Designing an antibody Fv against a DUF4174 domain-containing protein

The target is a DUF4174 domain-containing protein from Sphingobacteriaceae.

Target sequence: MNKLTLSILILIFSTLQSSAQQNNKREIWLFTPDADNASFITQKSALTDAAGLNERDLIVHEVVGVKANQTKFKKYKAAAKTFTFILIGKDGGEKLRSNQPISKEKLYRTVDDMPMRKSEMKRQKP

Starting Fv, numbered sequentially along each chain: VH: EVQLQESGPGLAKPSQTLSLTCSVTGSSITKNFWNWIRKFPGNKLEYMGYIFSSGDTYYNPSLKSQISITRDTSKNHYYLQLNSVTTEDTATYYCARTDYNPGGMDVWGTGTTVTVSS VL: DIVLTQSPASLPVSLGQRATISCRASKSDGPDFSGYVHWYQQKPGQPPKPLIYLASNLASGVPARFSGSGSGTDFTLNIHPVEEEDAATYYCQHYYGDDETFGGGTKLEIK

All structures and changes in binding described here are computed predictions, not measurements.

The first variant combines heavy-chain Tyr50Arg and Pro102Val with light-chain Leu54Ile, and predicted affinity drops sharply. In the starting design, heavy-chain Tyr50 in CDR-H2 rests against target Lys81, heavy-chain Pro102 grazes target Thr82, and light-chain Leu54 meets target Asn99. The variant cannot be placed reliably on the target. Arginine may repel the nearby lysine, but its effect is not isolated. The starting sequence remains the working design.

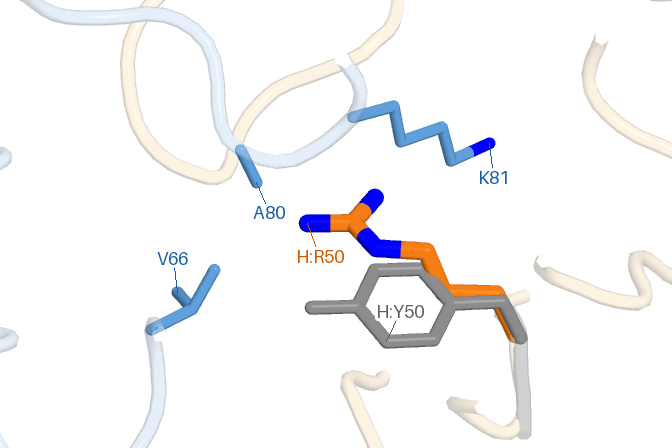
Heavy-chain Tyr50Arg is overlaid on the earlier pose near target Val66, Ala80 and Lys81, with the old side chain gray, the new one orange and target residues blue. Dashes in these pictures mark polar contacts in a single prediction; the text counts only contacts that most of the models share.

Versus the working design, the variant with heavy-chain Tyr100Phe and Gly103Leu is probably a far weaker binder. Both sites are in CDR-H3. Phenylalanine lacks the hydroxyl of the tyrosine, which hydrogen-bonds to target Asp34, while leucine adds bulk where glycine just reaches target Lys81 and Thr82. Either could matter, but no dependable structure emerges to distinguish them.

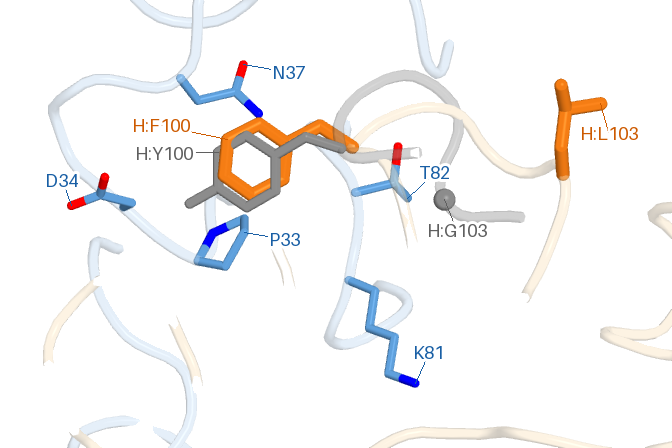
Heavy-chain Tyr100Phe and Gly103Leu are shown with target Asp34, Lys81 and Thr82.

Modelled with the target, the heavy-chain Phe33Tyr variant appears to bind much more weakly. The CDR-H1 phenylalanine lies against target Pro33 and Lys81, and adding just a hydroxyl leaves the binding arrangement uncertain. The site may prefer a wholly nonpolar ring.

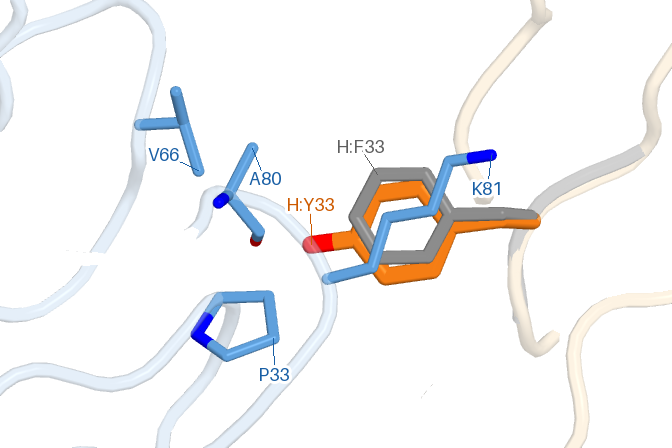
Heavy-chain Phe33Tyr is overlaid on the earlier pose beside target Pro33, Ala80 and Lys81.

When heavy-chain Phe33Tyr is paired with heavy-chain Gly103Pro, the predicted hold on the target is far looser than the working design's. Proline would restrict the CDR-H3 backbone near target Lys81 and Thr82. Again there is no trustworthy complex, and because the tyrosine is damaging alone, the proline's effect is unknown.

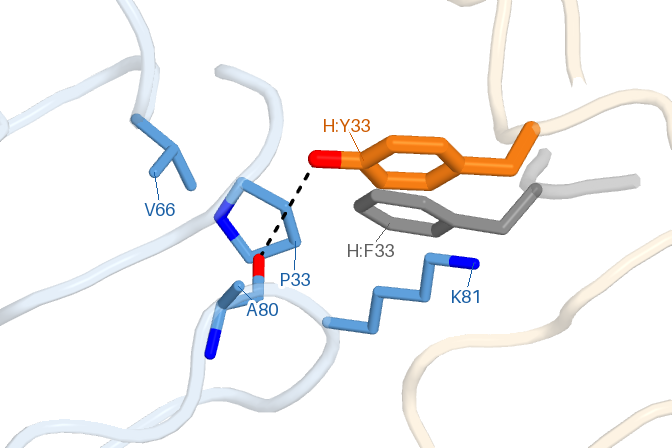
Heavy-chain Phe33Tyr is shown with target Pro33, Val66, Ala80 and Lys81.

Following light-chain Asp98Leu, the complex shows improved predicted binding. The aspartate in CDR-L3 only brushes target Val66 and Ala80, whereas leucine settles against Gln70 and Lys74 on a target helix. Although these residues have polar tips, their hydrocarbon stems probably offer leucine a nonpolar surface. Light-chain Glu100 also gains packing against target Lys81. This variant becomes the working design.

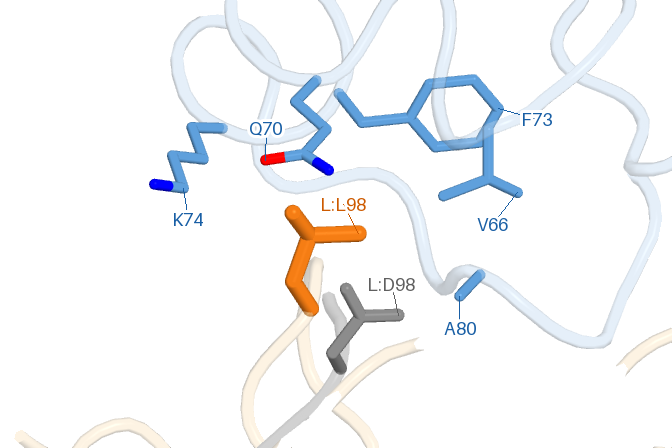
Light-chain Asp98Leu is shown with target Gln70, Phe73 and Lys74.

With heavy-chain Tyr58Glu and light-chain Pro31Asp and Tyr95Asp in place, the target is predicted to be engaged better than by the working design. Heavy-chain Tyr58 in CDR-H2 has no lasting contact, but glutamate there lies against target Val66 and hydrogen-bonds to target Gln70. In CDR-L1, light-chain position 31 trades contact with target Glu94 for a salt bridge to target Lys77. Light-chain Asp95 keeps little of the tyrosine's contact with target Ala79.

Nearby, the backbone of light-chain Gly35 gains a hydrogen bond to target Asn99, while light-chain Tyr36 loses its bond to target Arg97. The new polar pairings plausibly outweigh the losses, though no single substitution can take the credit. All three are carried forward.

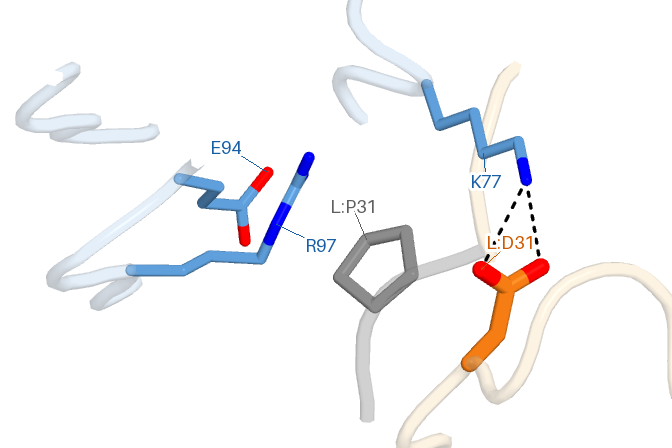
Light-chain Pro31Asp is shown with target Lys77, Glu94 and Arg97.

Under heavy-chain Phe33Tyr and Phe52Tyr together with light-chain Leu98Asp, computed affinity falls steeply. Hydroxyls are added to rings that flank target Pro33, and the leucine, which now contacts target Phe73, Lys74 and Ala80, reverts to a charged residue. All three changes make nonpolar contact residues more polar, a possible cause, although the variant's placement is too uncertain to inspect.

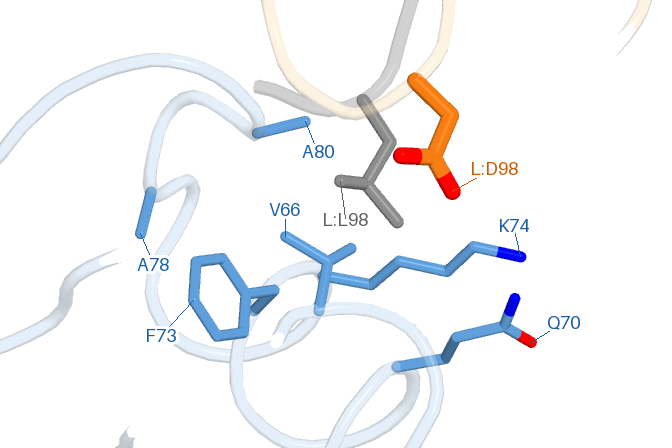
Light-chain Leu98Asp is shown with target Phe73, Lys74 and Ala80.

The variant carrying light-chain Leu98Asp alone is probably a much weaker binder than the working design. It too lacks a reliable bound arrangement. The reversion is thus sufficient for a large loss, supporting the inference that the patch around target Phe73 favors a hydrophobic partner, despite the positive charge of neighboring Lys74.

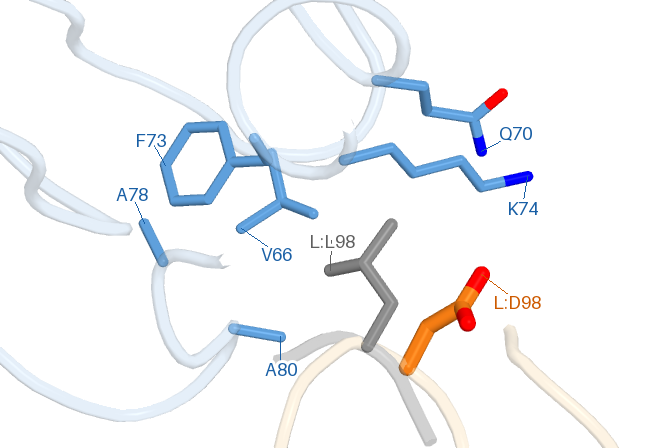
Light-chain Leu98Asp is drawn among target Val66, Gln70, Phe73 and Lys74.

In the modelled complex, the variant with heavy-chain Tyr50Ser and Tyr100Phe seems to be a weaker binder. Serine hydrogen-bonds to target Lys81 but gives up the ring's packing against that residue and target Ala80. Phenylalanine retains contact with target Asn37, reaches target Ala38 and bonds through its backbone to target Thr82. Losing the CDR-H2 ring may cost more than these gains repay, but the substitutions are not tested separately.

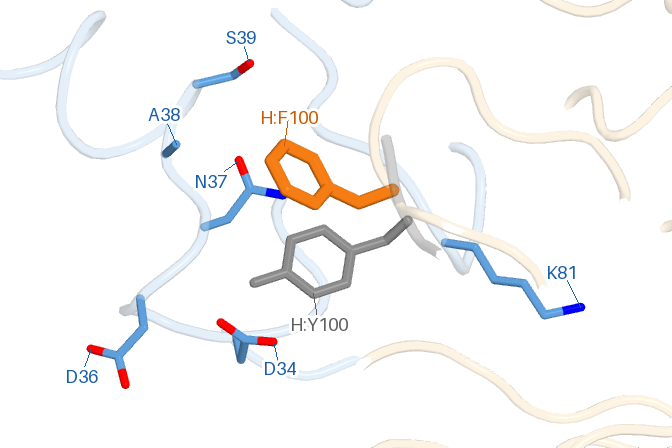
Heavy-chain Tyr100Phe is shown with target Asp34, Asn37 and Ala38.

Judged against the working design, a variant with heavy-chain Tyr100Lys and light-chain Glu100Tyr has a far looser predicted hold. The new lysine forms a salt bridge with target Asp34. The new tyrosine touches target Ala80 and Lys81 but cannot reproduce the glutamate's salt bridge to the latter. Heavy-chain Thr98 also loses its hydrogen bond to target Lys81, and light-chain Asp29 its salt bridge to target Lys77. A charge pair gained elsewhere apparently does not replace those at the target's lysines.

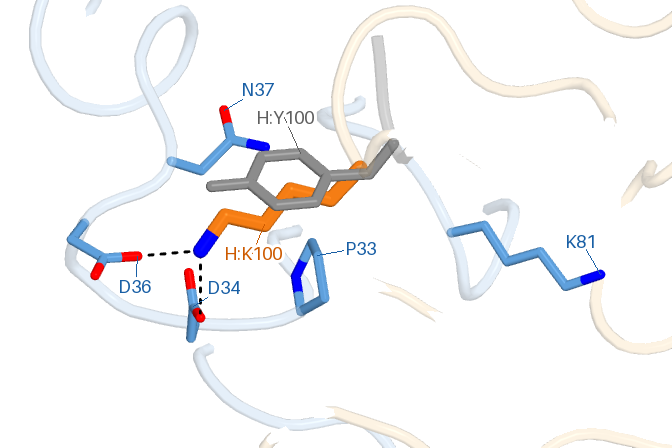
Heavy-chain Tyr100Lys is shown with target Pro33, Asp34 and Asn37.

After light-chain Gly35Ser and Tyr36Ile, both in CDR-L1, the complex shows severely impaired computed binding. Isoleucine still meets target Ala79 and Asn99, but serine loses the glycine's backbone hydrogen bond to target Asn99. Glycine may permit a loop shape that serine disfavors. Heavy-chain contacts also shift, with Thr98 no longer bonding to target Lys81, so the damage need not be local.

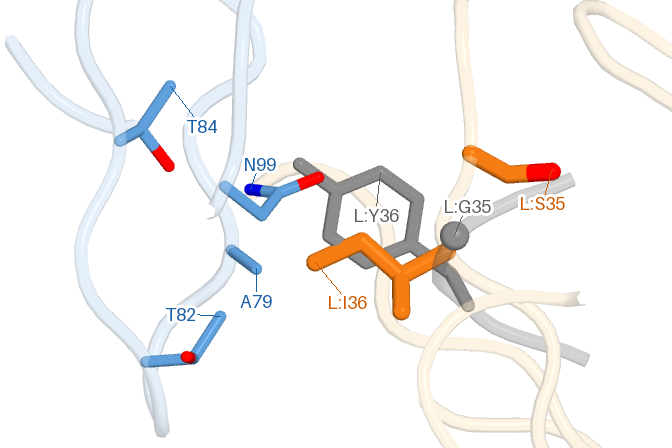
Light-chain Gly35Ser and Tyr36Ile are shown with target Ala79 and Asn99.

With light-chain Gly97Tyr in place, the target is expected to be engaged far less well than by the working design. The new CDR-L3 ring reaches target Phe73 and Lys74, but the backbone-to-backbone hydrogen bond with target Ala80 disappears. So do the contact of heavy-chain Tyr50 with target Ala80 and the bond from heavy-chain Thr98 to target Lys81. Having no side chain probably lets glycine bring the two backbones close.

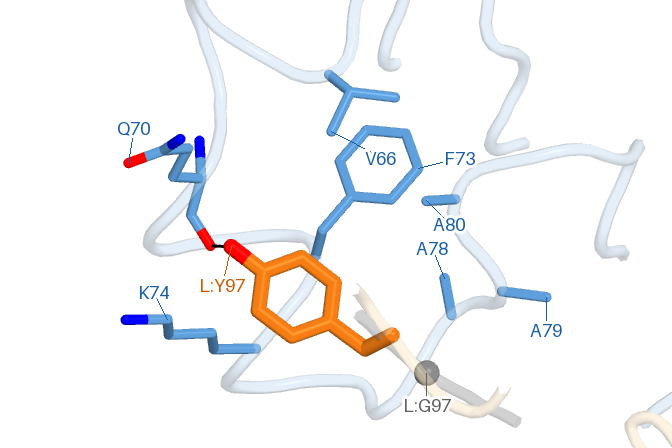
Light-chain Gly97Tyr is shown with target Phe73, Lys74 and Ala80.

Under heavy-chain Thr98Gln and Tyr100Gly plus light-chain Tyr36Thr, predicted affinity goes down greatly. Glutamine preserves the threonine's interactions with target Lys81. Glycine exchanges packing against target Asn37 for a backbone bond to target Thr82, and light-chain Thr36 has no stable partner. The backbone bonds of light-chain Gly35 and Gly97 vanish too, suggesting that removing the aromatic rings may unsettle the wider interface.

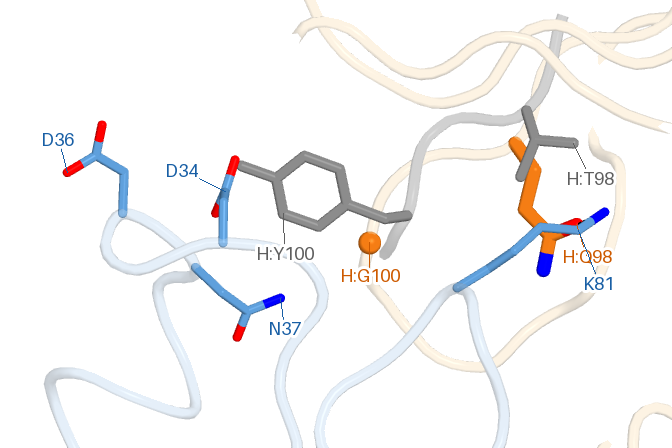
Heavy-chain Thr98Gln and Tyr100Gly are shown with target Asp34, Asn37 and Lys81.

Versus the working design, the variant with heavy-chain Asn35Asp and Tyr100Gln is probably the stronger binder. In CDR-H1, aspartate has nearly the shape of asparagine but turns a hydrogen bond with target Lys81 into a salt bridge. In CDR-H3, glutamine hydrogen-bonds to target Asn37, where tyrosine only rested, and also contacts target Pro33. Either change could account for the gain, and both enter the working design.

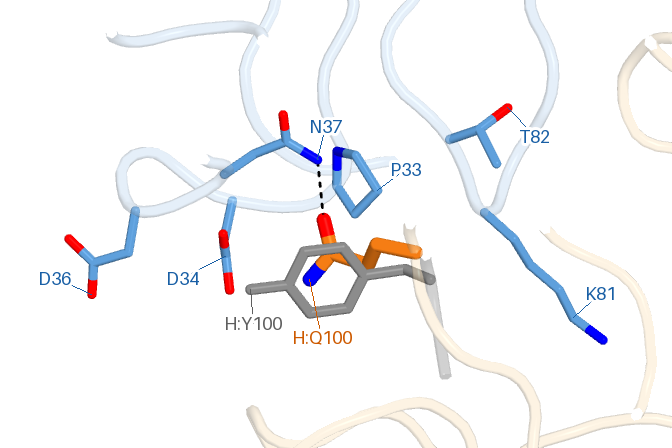
Heavy-chain Tyr100Gln is shown with target Pro33, Asp34 and Asn37.

Modelled on this new background, the heavy-chain Phe33Tyr variant seemingly binds more weakly. The ring keeps its contacts with target Pro33 and Lys81 and even adds a hydrogen bond to the backbone of target Ala80, so the contacts do not explain the loss. One possibility is that taking the hydroxyl out of water costs more than the bond returns.

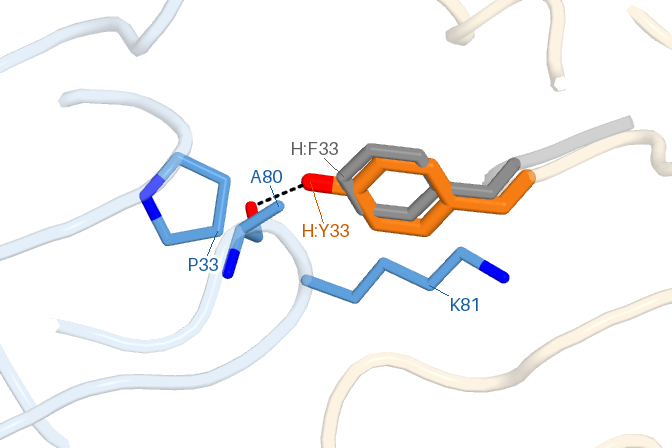
Heavy-chain Phe33Tyr is shown with target Pro33, Ala80 and Lys81.

With heavy-chain Ile29Asp, Phe33Ala and Gln100Gly, the computed hold on the target is much looser than the working design's. Alanine still touches target Lys81 but no longer reaches target Pro33, and glycine forfeits both the contact with that proline and the hydrogen bond to target Asn37. Uncovering this target loop is a likely cause. Heavy-chain position 29 makes no persistent contact before or after, although an indirect effect is possible.

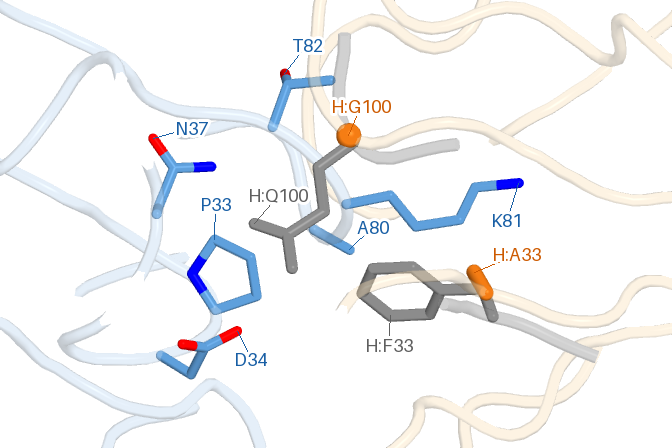
Heavy-chain Phe33Ala and Gln100Gly are shown with target Pro33, Asn37 and Lys81.

Following heavy-chain Gln100Tyr and light-chain Gly97Trp, the complex shows greatly impaired predicted binding. The restored tyrosine contacts target Pro33 and Asn37 and hydrogen-bonds to target Asp34. Tryptophan lies against target Gln70, Phe73 and Lys74 but, like tyrosine at this site, loses the backbone bond to target Ala80. The parallel with light-chain Gly97Tyr points to bulk as the problem, though the heavy-chain reversion may contribute.

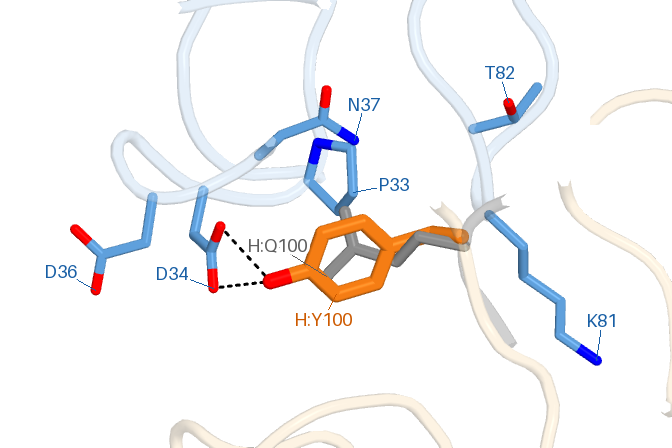
Heavy-chain Gln100Tyr is shown with target Pro33, Asp34 and Asn37.

The best design overall carries heavy-chain Asn35Asp, Tyr58Glu and Tyr100Gln with light-chain Pro31Asp, Tyr95Asp and Asp98Leu. It is predicted to bind far better than the starting design, and its interface is modelled with confidence.

Final Fv: VH: EVQLQESGPGLAKPSQTLSLTCSVTGSSITKNFWDWIRKFPGNKLEYMGYIFSSGDTEYNPSLKSQISITRDTSKNHYYLQLNSVTTEDTATYYCARTDQNPGGMDVWGTGTTVTVSS VL: DIVLTQSPASLPVSLGQRATISCRASKSDGDDFSGYVHWYQQKPGQPPKPLIYLASNLASGVPARFSGSGSGTDFTLNIHPVEEEDAATYYCQHDYGLDETFGGGTKLEIK

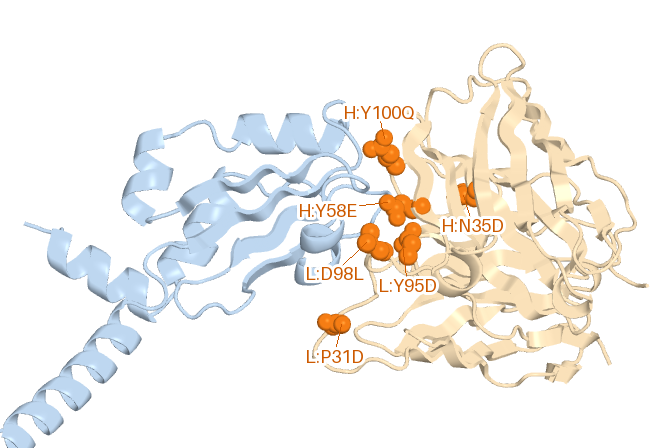
The final complex is shown with the target pale blue, the binder pale orange and the side chains that differ from the start as orange spheres.

The predictions favor a binder that surrounds target Lys81, with carboxylates at heavy-chain Asp35 and light-chain Glu100, hydrogen bonds from heavy-chain Tyr47 and Thr98, and aromatic rings at heavy-chain Phe33 and Tyr50. Heavy-chain Phe33, Phe52 and Gln100 cover target Pro33, and the glutamine gives target Asn37 a polar partner. Elsewhere, the favored design sets hydrophobic light-chain Leu98 against target Phe73 and Lys74, acidic light-chain Asp31 beside target Lys77, and heavy-chain Glu58 within bonding reach of target Gln70. It keeps light-chain Tyr36 over target Ala79, and light-chain Gly35 and Gly97 for their backbone bonds to target Asn99 and Ala80.

The predictions most clearly disfavor tyrosine at heavy-chain position 33, aspartate at light-chain position 98 and a large ring at light-chain position 97. More broadly, they argue against gaining new contacts at the expense of those around target Ala80 and Lys81.